# Fitting a helical minibinder to a Streptomyces immunity protein

The site posed a problem of mixed chemistry. Much of it was built from loops, where hydrophobic side chains lay among hydroxyls and exposed backbone, with charged residues nearby. A binder had to cover the greasy surfaces while still providing partners for the polar groups it buried. The target was an Immunity protein 35 domain-containing protein from Streptomyces, and the binder a 93-residue minibinder.

Target sequence: MLSKEEALDFAAALLRRVYPEKTDSLVMVPEKCVEYAYGWAIAFDWKEHIETGDWLLSPITSVVIVPHDGGKAHFPPSVLPVDDYMHRRASGDWPPKE

Starting binder: QDVIEFVEDVLEEVFKEYKDNGDEDIADKLKKYFEEEFDDEGKELLEDVEDIEDLRFFLEDFGDRFARRLEEHDYEAVKDKFVEEIQKFIDNL

A model of the two together, with the target as the first chain:
């Protein structure tokens, strides 16, 4: 089981790797993070969006999934609400059957 | 490399109407909004990708996230054109 602090660290590491030019802009949002049985849904934002309110400066992908089981931090699929994705992962119902 | 170029061509076609009607400033902003995040996330994914199906999934998934942003902010006509054009590209992979 990962603590919120551990999950935030893993998510930040992924985000710094994916967005190396935006490392100084990265703001973790611990008050919006949600724990599920499968893992954490970790919220983040860009400083420029927070400062200006301009939606064109917001992240298109704004959540990172950090599994409790030591799996890779990753971005959730867009096709489902995050709650549904996390529930399916916890029950072993992922990936979807064709 | 070639995937990024094709996506740029898709975006050029999507925003063509806006440029022709003098809405070039917003068209450039929307294009930049998509491209900056797509390029960074795509580079990370593509380091691990060995299969065209993983690329197709990424394009569908990231494209859907962008389309939702367009719809949320009342760019539904742009969203509809984007969905049409990106799907043509995906279908020809």
């Amino acid at each position: 089981m990962l603590s919120k602090e551990e999950a935030l660290d893993f998510a930040a590491a992924l985000l710094r790797r994916v967005y190396p030019e935006k490392t100084d802009s990265l703001v973790m949002v611990p008050e919006k993070c949600v724990e599920y049985a499968y893992g954490w849904a970790i919220a983040f934002d860009w400083k420029e969006h927070i400062e200006t309110g301009d939606w064109l400066l917001s992240p298109i992908t704004s959540v990172v999934i950090v599994p409790h089981d030591g799996g890779k931090a990753h971005f959730p699929p867009s096709v489902l609400p995050v709650d549904d994705y996390m529930h399916r992962r916890a029950s072993g119902d992922w990936p979807p059957k064709e | 490399q070639d995937v990024i170029e094709f996506v740029e061509d898709v975006l050029e076609e999507v925003f063509k109407e806006y440029k022709d009607n003098g809405d070039e400033d917003i068209a450039d902003k929307l294009k930049k909004y998509f491209e900056e995040e797509f390029d960074d996330e795509g580079k990370e994914l593509l380091e691990d990708v060995e299969d065209i199906e993983d690329l197709r999934f990424f394009l569908e998934d990231f494209g859907d996230r962008f389309a939702r942003r367009l719809e949320e902010h009342d760019y539904e006509a742009v969203k509809d054109k984007f969905v049409e054009e990106i799907q043509k590209f995906i279908d020809n992979l």

All structures, and all judgments of whether binding rose, fell or held steady, were computed rather than measured.

The binder began with helix 2 running past the target's Trp55, Ile60 and Tyr19, and helix 3 reaching the loop around the target's Ser78. Each trial mutated the baseline, the best design up to that point, and was compared with it.

## 1. Asp40→Lys

Asp40→Lys brought a large improvement in predicted affinity. On binder helix 2, the aspartate had rested against the target's Val18 and Tyr19, with its charge close to the target's Glu21. Lysine kept the packing and formed a salt bridge with Glu21. Turning repulsion into attraction probably explained the gain, and the mutation entered the baseline.

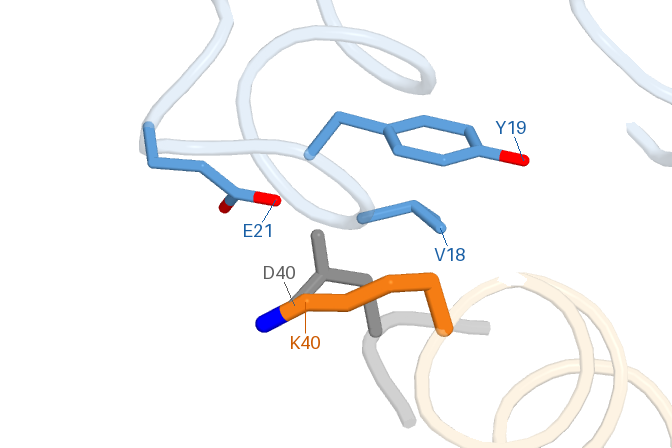
Asp40→Lys beside the target's Val18, Tyr19 and Glu21, with the old side chain gray, the new one orange and target residues blue. Here and below, any dashes link polar atoms that lie close in one sampled model; the text goes by what most predictions agree on, which may be fewer bonds.

## 2. Arg65→Lys, Arg69→Gln and His73→Lys

Together, Arg65→Lys, Arg69→Gln and His73→Lys on helix 3 were predicted to leave complex formation about the same. Lys65 reproduced the arginine's hydrogen bonds to the target's Thr61 and Pro76 backbone, and Lys73 still touched the target's Trp55. Gln69 stayed against Trp55 and Ile60 but gave up hydrogen bonds to the target's Ser58 and the backbone of Pro59 and Ile60. Individual effects could not be separated, and none of the mutations was kept.

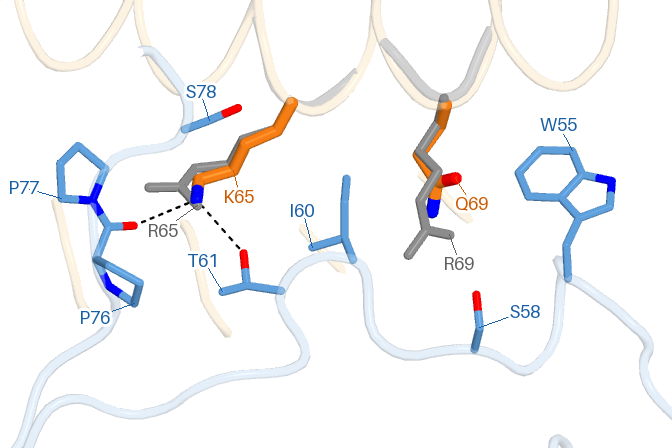
Arg65→Lys and Arg69→Gln with the target's Trp55, Ser58, Ile60, Thr61 and Pro76 to Ser78.

## 3. Phe57→Tyr

With Phe57→Tyr, modelled binding diminished. The phenylalanine on helix 3 had lain against the target's Pro77, Val79 and Trp94, whereas tyrosine touched only Pro96. The added hydroxyl seemed to fit that largely nonpolar patch poorly, so phenylalanine stayed.

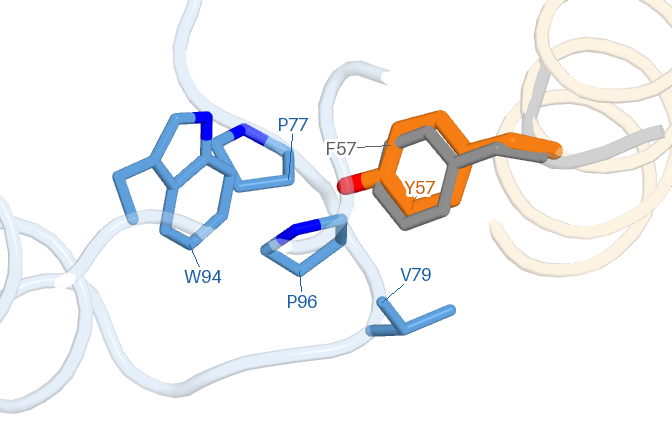
Phe57→Tyr with the target's Pro77, Val79, Trp94 and Pro96.

## 4. Asp64→Asn

For Asp64→Asn, computed affinity showed no real departure from the baseline. Both side chains on helix 3 hydrogen-bonded to the target's Ser78 and touched Val79. The amide also reached the Ser78 backbone, and the binder's Asp61 gained bonds to that serine. These additions brought no evident advantage, and aspartate was retained.

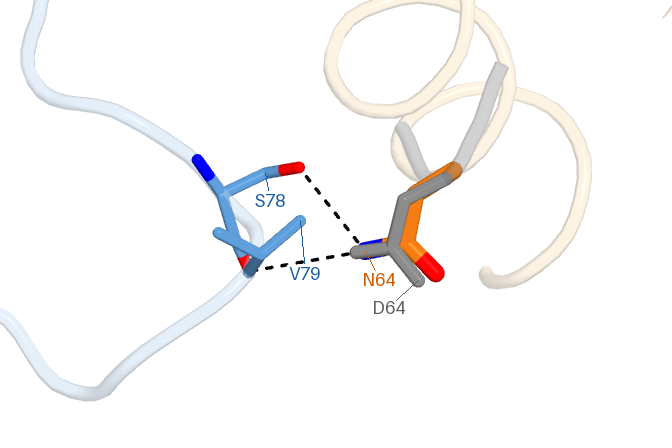
Asp64→Asn beside the target's Ser78 and Val79.

## 5. Glu41→Gln

Glu41→Gln was predicted to favor complex formation. The glutamate on helix 2 had hydrogen-bonded to the target's Thr61 and touched Phe75. Glutamine kept those interactions, added hydrogen bonds to Tyr19 and the Thr61 backbone, and nestled against Tyr19, Ile60 and Thr61. A neutral amide both donates and accepts hydrogen bonds and is cheaper to bury than a carboxylate, which probably suited this spot. It joined the baseline.

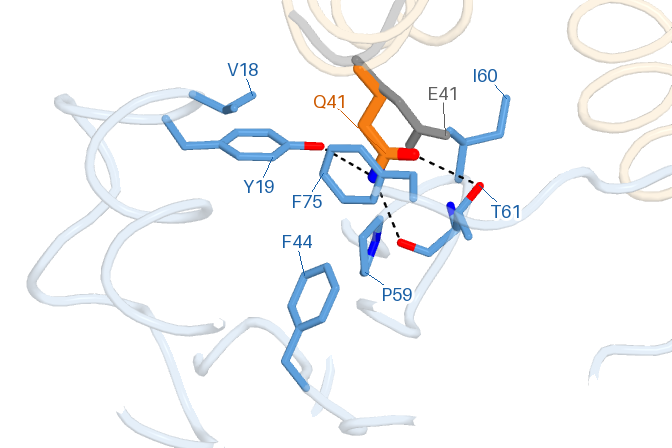
Glu41→Gln among target residues including Tyr19, Ile60, Thr61 and Phe75.

## 6. Asp61→Glu

The Asp61→Glu mutant had weaker predicted binding. From helix 3, the aspartate had sat against the target's Pro77 to Val79, hydrogen-bonding to the backbone of Ser78 and Val79. Glutamate lost the Val79 bond, and the binder's Phe57 slipped off Pro77. The extra methylene apparently put the carboxylate out of register with the loop, and the change was dropped.

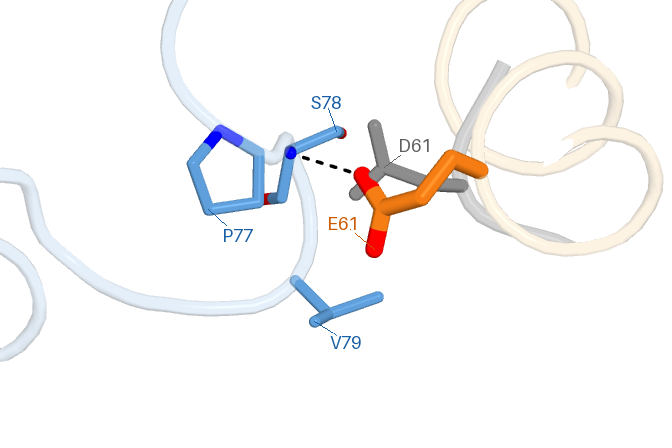
Asp61→Glu against the target's Pro77, Ser78 and Val79.

## 7. Glu37→Met

Glu37→Met lowered predicted affinity relative to the baseline. The glutamate on helix 2 had touched the target's Tyr19 and Ile60, hydrogen-bonding to the tyrosine and to the isoleucine's backbone. Methionine kept only the nonpolar contact with Ile60, and the binder's Tyr33 also lost its bond to that backbone. The position appeared to need a polar tip, so glutamate remained.

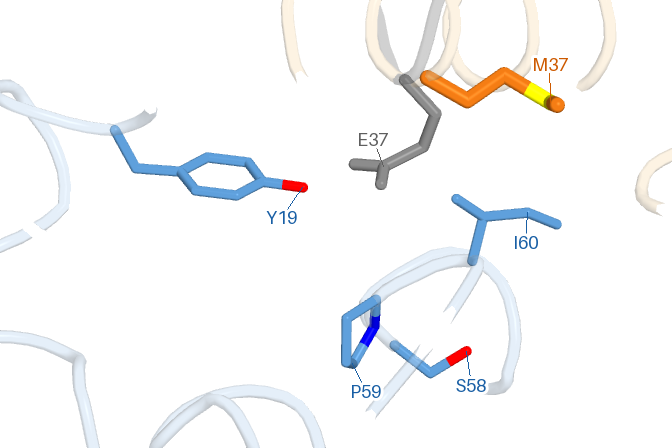
Glu37→Met with the target's Tyr19, Ser58, Pro59 and Ile60.

## 8. Val3→Pro, Leu30→Met and Asp51→Thr

The combination of Val3→Pro, Leu30→Met and Asp51→Thr was expected to favor the complex. Position 3 in helix 1 and position 51 in a loop had no lasting target contact before or after. On helix 2, Met30 lay against the target's Trp55, as leucine had. The binder's Phe34 gained contact with Trp55, while its Lys29 left the target's Leu56. These shifts did not single out a cause, and all three mutations were carried forward.

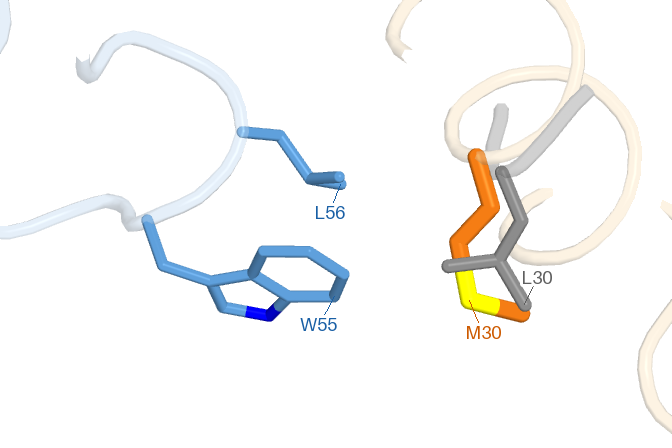
Leu30→Met beside the target's Trp55 and Leu56.

## 9. Asp64→Asn

On the updated baseline, Asp64→Asn left modelled binding essentially preserved. Asparagine again added a bond to the target's Ser78 backbone while keeping the aspartate's contacts with Ser78 and Val79. A hydroxyl can pair with either an amide or a carboxylate, which may explain the indifference. The baseline stood.

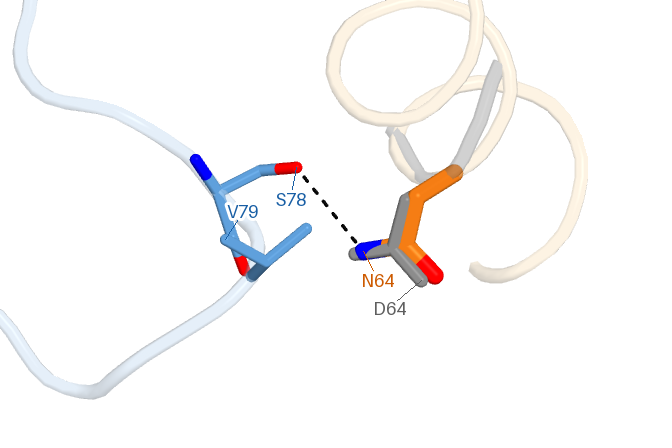
Asp64→Asn with the target's Ser78 and Val79.

## 10. His73→Lys

His73→Lys alone produced a decline in computed affinity. The histidine on helix 3 had rested against the target's Trp55, but lysine found no stable partner, and the binder's Phe66 and Arg69 lost their packing against the target's Ile60. In trial 2, with different neighbors, lysine had still reached Trp55, so the penalty may have reflected lost contact more than a strict need for a ring. Histidine was kept.

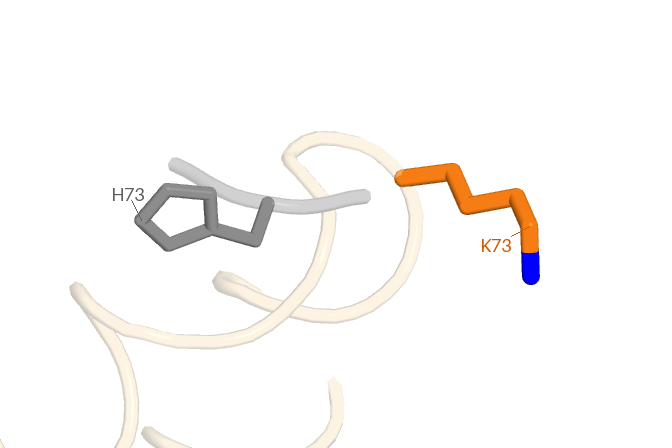
His73→Lys, with the old binder laid onto the new pose and no target residue close enough to be drawn.

## 11. Glu35→Leu

Glu35→Leu was predicted to promote complex formation. Neither residue at this helix 2 position made a persistent target contact. Elsewhere, the binder's Phe62 and Tyr75 gained contact with the target's Ile60 and Trp55, respectively, while its Phe34 left Trp55 and its Phe66 and Arg69 left Ile60. The contacts offered no clear explanation, though an indirect effect on helix packing was possible. Leucine entered the baseline.

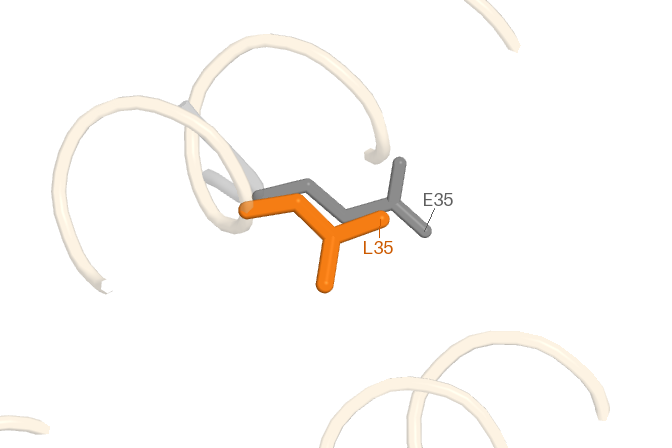
Glu35→Leu, with no target residue near enough to be drawn.

## 12. Arg69→Lys

With Arg69→Lys, predicted binding was about the same. The arginine on helix 3 had touched the target's Trp55 and hydrogen-bonded to the backbone of Pro59 and Ile60. Lysine bonded to Ser58 instead and lay against both Trp55 and Ile60. It looked like an even exchange, and arginine stayed.

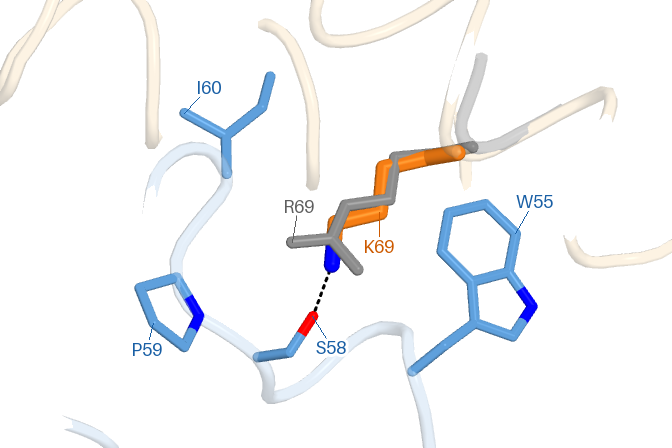
Arg69→Lys with the target's Trp55, Ser58, Pro59 and Ile60.

## 13. Tyr33→Lys, Glu37→Asn and Glu44→Phe

Tyr33→Lys, Glu37→Asn and Glu44→Phe, all on helix 2, caused a large fall in predicted affinity. The variant could not be placed reliably on the target, so its contacts were unknown. Tyr33 had covered the target's Trp55, Leu56 and Ile60, and Glu37 had bonded to Tyr19 and the Ile60 backbone. Glu44 had lain against the target's Leu14, Val18 and Phe75 and formed a salt bridge with Arg17. Disturbing so much of the helix face was plausibly too costly, but no single mutation could be blamed. The set was discarded.

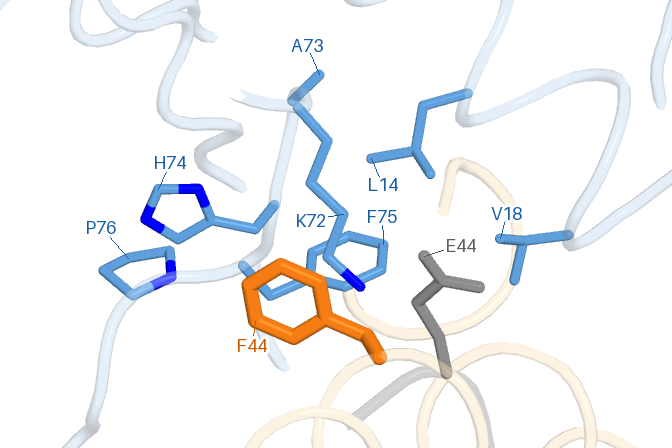
Glu44→Phe, with the variant laid onto the earlier design's pose, near target residues including Leu14, Val18, Lys72 and Phe75.

## 14. Asp64→Asn

Asp64→Asn, now in the Leu35 background, was computed to have little effect on complex formation. The amide bonded to both the side chain and backbone of the target's Ser78, but this time lost the aspartate's contact with Val79. The negative charge again seemed dispensable, though removing it offered no gain, and the baseline was unchanged.

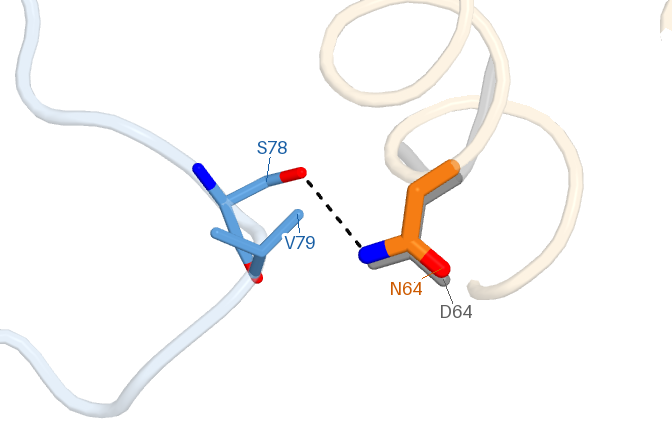
Asp64→Asn next to the target's Ser78 and Val79.

## 15. Tyr33→Lys

By itself, Tyr33→Lys diminished modelled binding. Lysine preserved the tyrosine's hydrogen bond to the target's Ser58 backbone and its contact with Leu56, but no longer covered Trp55 or Ile60. The ring's broad nonpolar surface was probably what mattered, and tyrosine was retained. The decline was smaller than in trial 13, suggesting that one or both of the other mutations there had added to the loss.

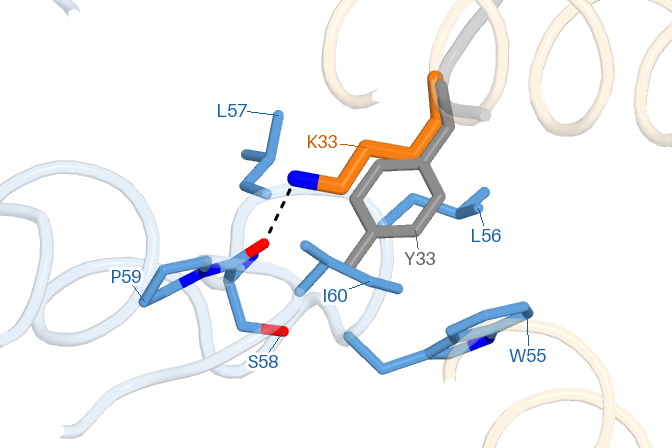
Tyr33→Lys along the target's loop from Trp55 to Ile60.

## 16. Arg65→Ile

Arg65→Ile reduced predicted affinity. Isoleucine on helix 3 still touched the target's Ile60 and Ser78, but could not make the arginine's hydrogen bonds to Thr61 and the Pro76 backbone. Since lysine had maintained those bonds in trial 2, the likely requirement was a long side chain ending in a donor. Arginine stayed.

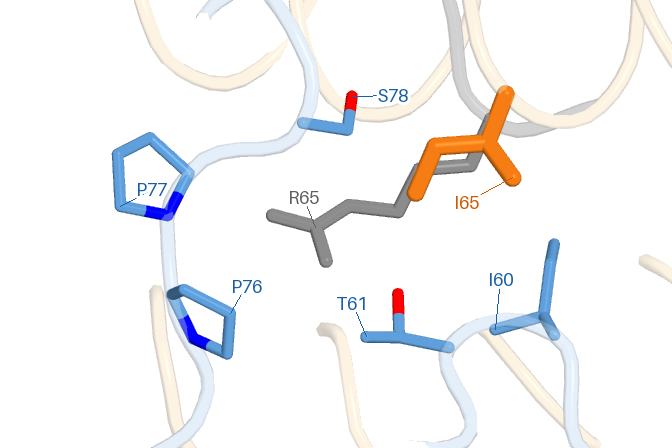
Arg65→Ile with the target's Ile60, Thr61 and Pro76 to Ser78.

## 17. Asp61→Val

Asp61→Val was predicted to disfavor the complex strongly. Valine touched the target's Pro77 and Ser78 but lost contact with Val79 and all the aspartate's backbone hydrogen bonds. The binder's Asp64 also lost its bond to Ser78. Glutamate had kept part of this network and fared less badly, suggesting that both the carboxylate and its reach mattered. The mutation was not kept.

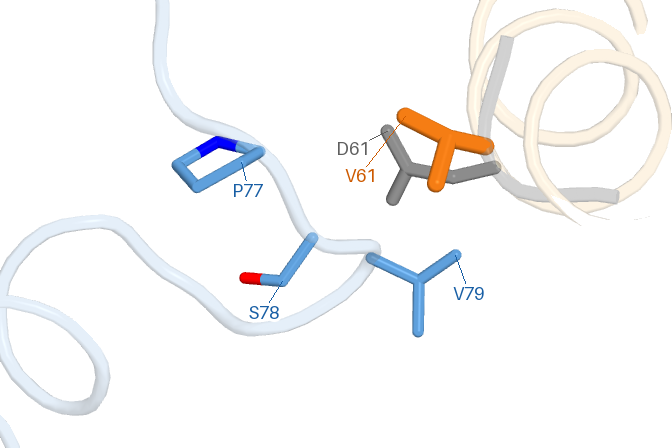
Asp61→Val against the target's Pro77, Ser78 and Val79.

## 18. Glu60→Ser

The Glu60→Ser mutant roughly preserved computed binding. Although next to the binder's Asp61 on helix 3, this position engaged the target consistently with neither side chain, which probably accounted for the tolerance. The baseline kept glutamate.

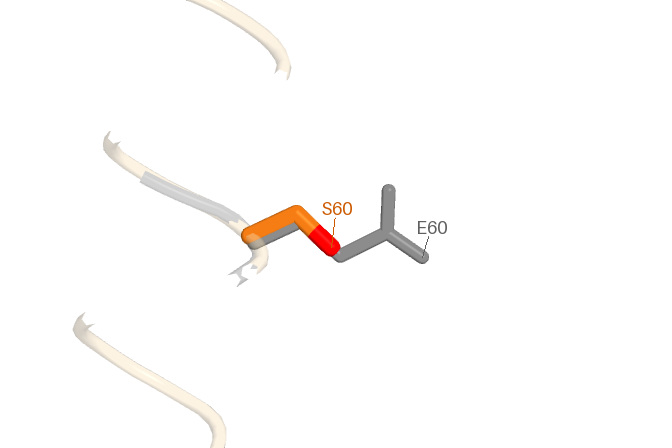
Glu60→Ser, with no target residue close enough to be drawn.

## 19. Phe34→Arg

Phe34→Arg gave a steep decline in predicted affinity. The phenylalanine on helix 2 had rested against the target's Ile60, and no trustworthy binding arrangement emerged with arginine. A charge in this hydrophobic setting may have disrupted the interface, the binder's own packing, or both. Phenylalanine remained.

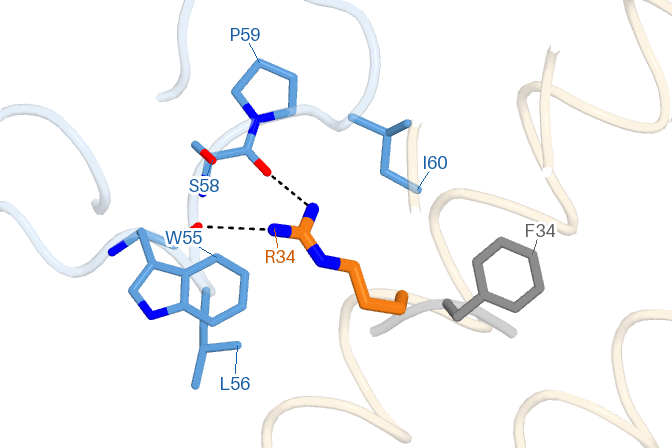
Phe34→Arg with the target's Trp55, Leu56, Ser58, Pro59 and Ile60.

## The best design and what the target asked of it

The best design was the baseline reached in trial 11, carrying Val3→Pro, Leu30→Met, Glu35→Leu, Asp40→Lys, Glu41→Gln and Asp51→Thr. Its interface was modelled with confidence, and its predicted binding was far better than that of the start.

Final binder: QDPIEFVEDVLEEVFKEYKDNGDEDIADKMKKYFLEEFDKQGKELLEDVETIEDLRFFLEDFGDRFARRLEEHDYEAVKDKFVEEIQKFIDNL

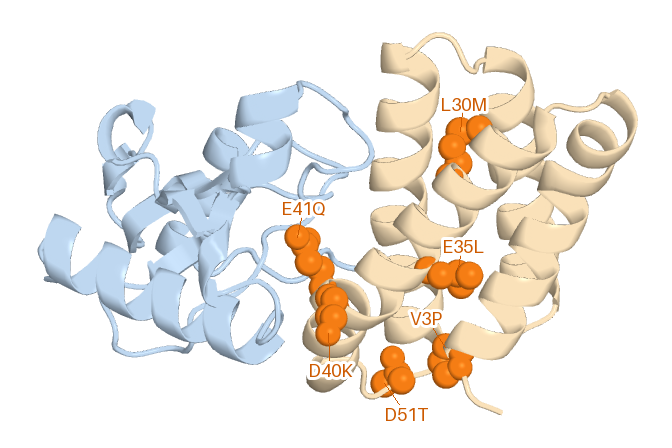
The whole final complex, with the target pale blue, the binder pale orange and side chains that differ from the start as orange spheres.

The predictions favored hydrophobic cover for the target's Trp55, Leu56 and Ile60, supplied chiefly by the binder's Met30, Tyr33, Phe34 and Phe62, with His73 and Tyr75 alongside Trp55. They also favored phenylalanine at binder position 57, against the target's Val79 and Trp94.

Among these patches, they favored polar side chains of the right reach: Glu37 and a neutral Gln41 for the target's Tyr19, Ile60 and Thr61, a short Asp61 for the Ser78 and Val79 backbone, and a long donor at 65 for Thr61 and the Pro76 backbone. Lys40 complemented the target's Glu21. The binder's Glu44 and Asp48 paired with the target's Arg17 and Lys72, though neither was tested alone. Binder positions 60, 64 and 69 tolerated the polar alternatives tried.

The changes to avoid, by these predictions, were an acid at binder position 40, positive charges in place of the rings at 33, 34 and probably 73, a hydroxyl on the ring at 57, a longer acid at 61, and nonpolar replacements for the hydrogen-bonding side chains at 37, 61 and 65.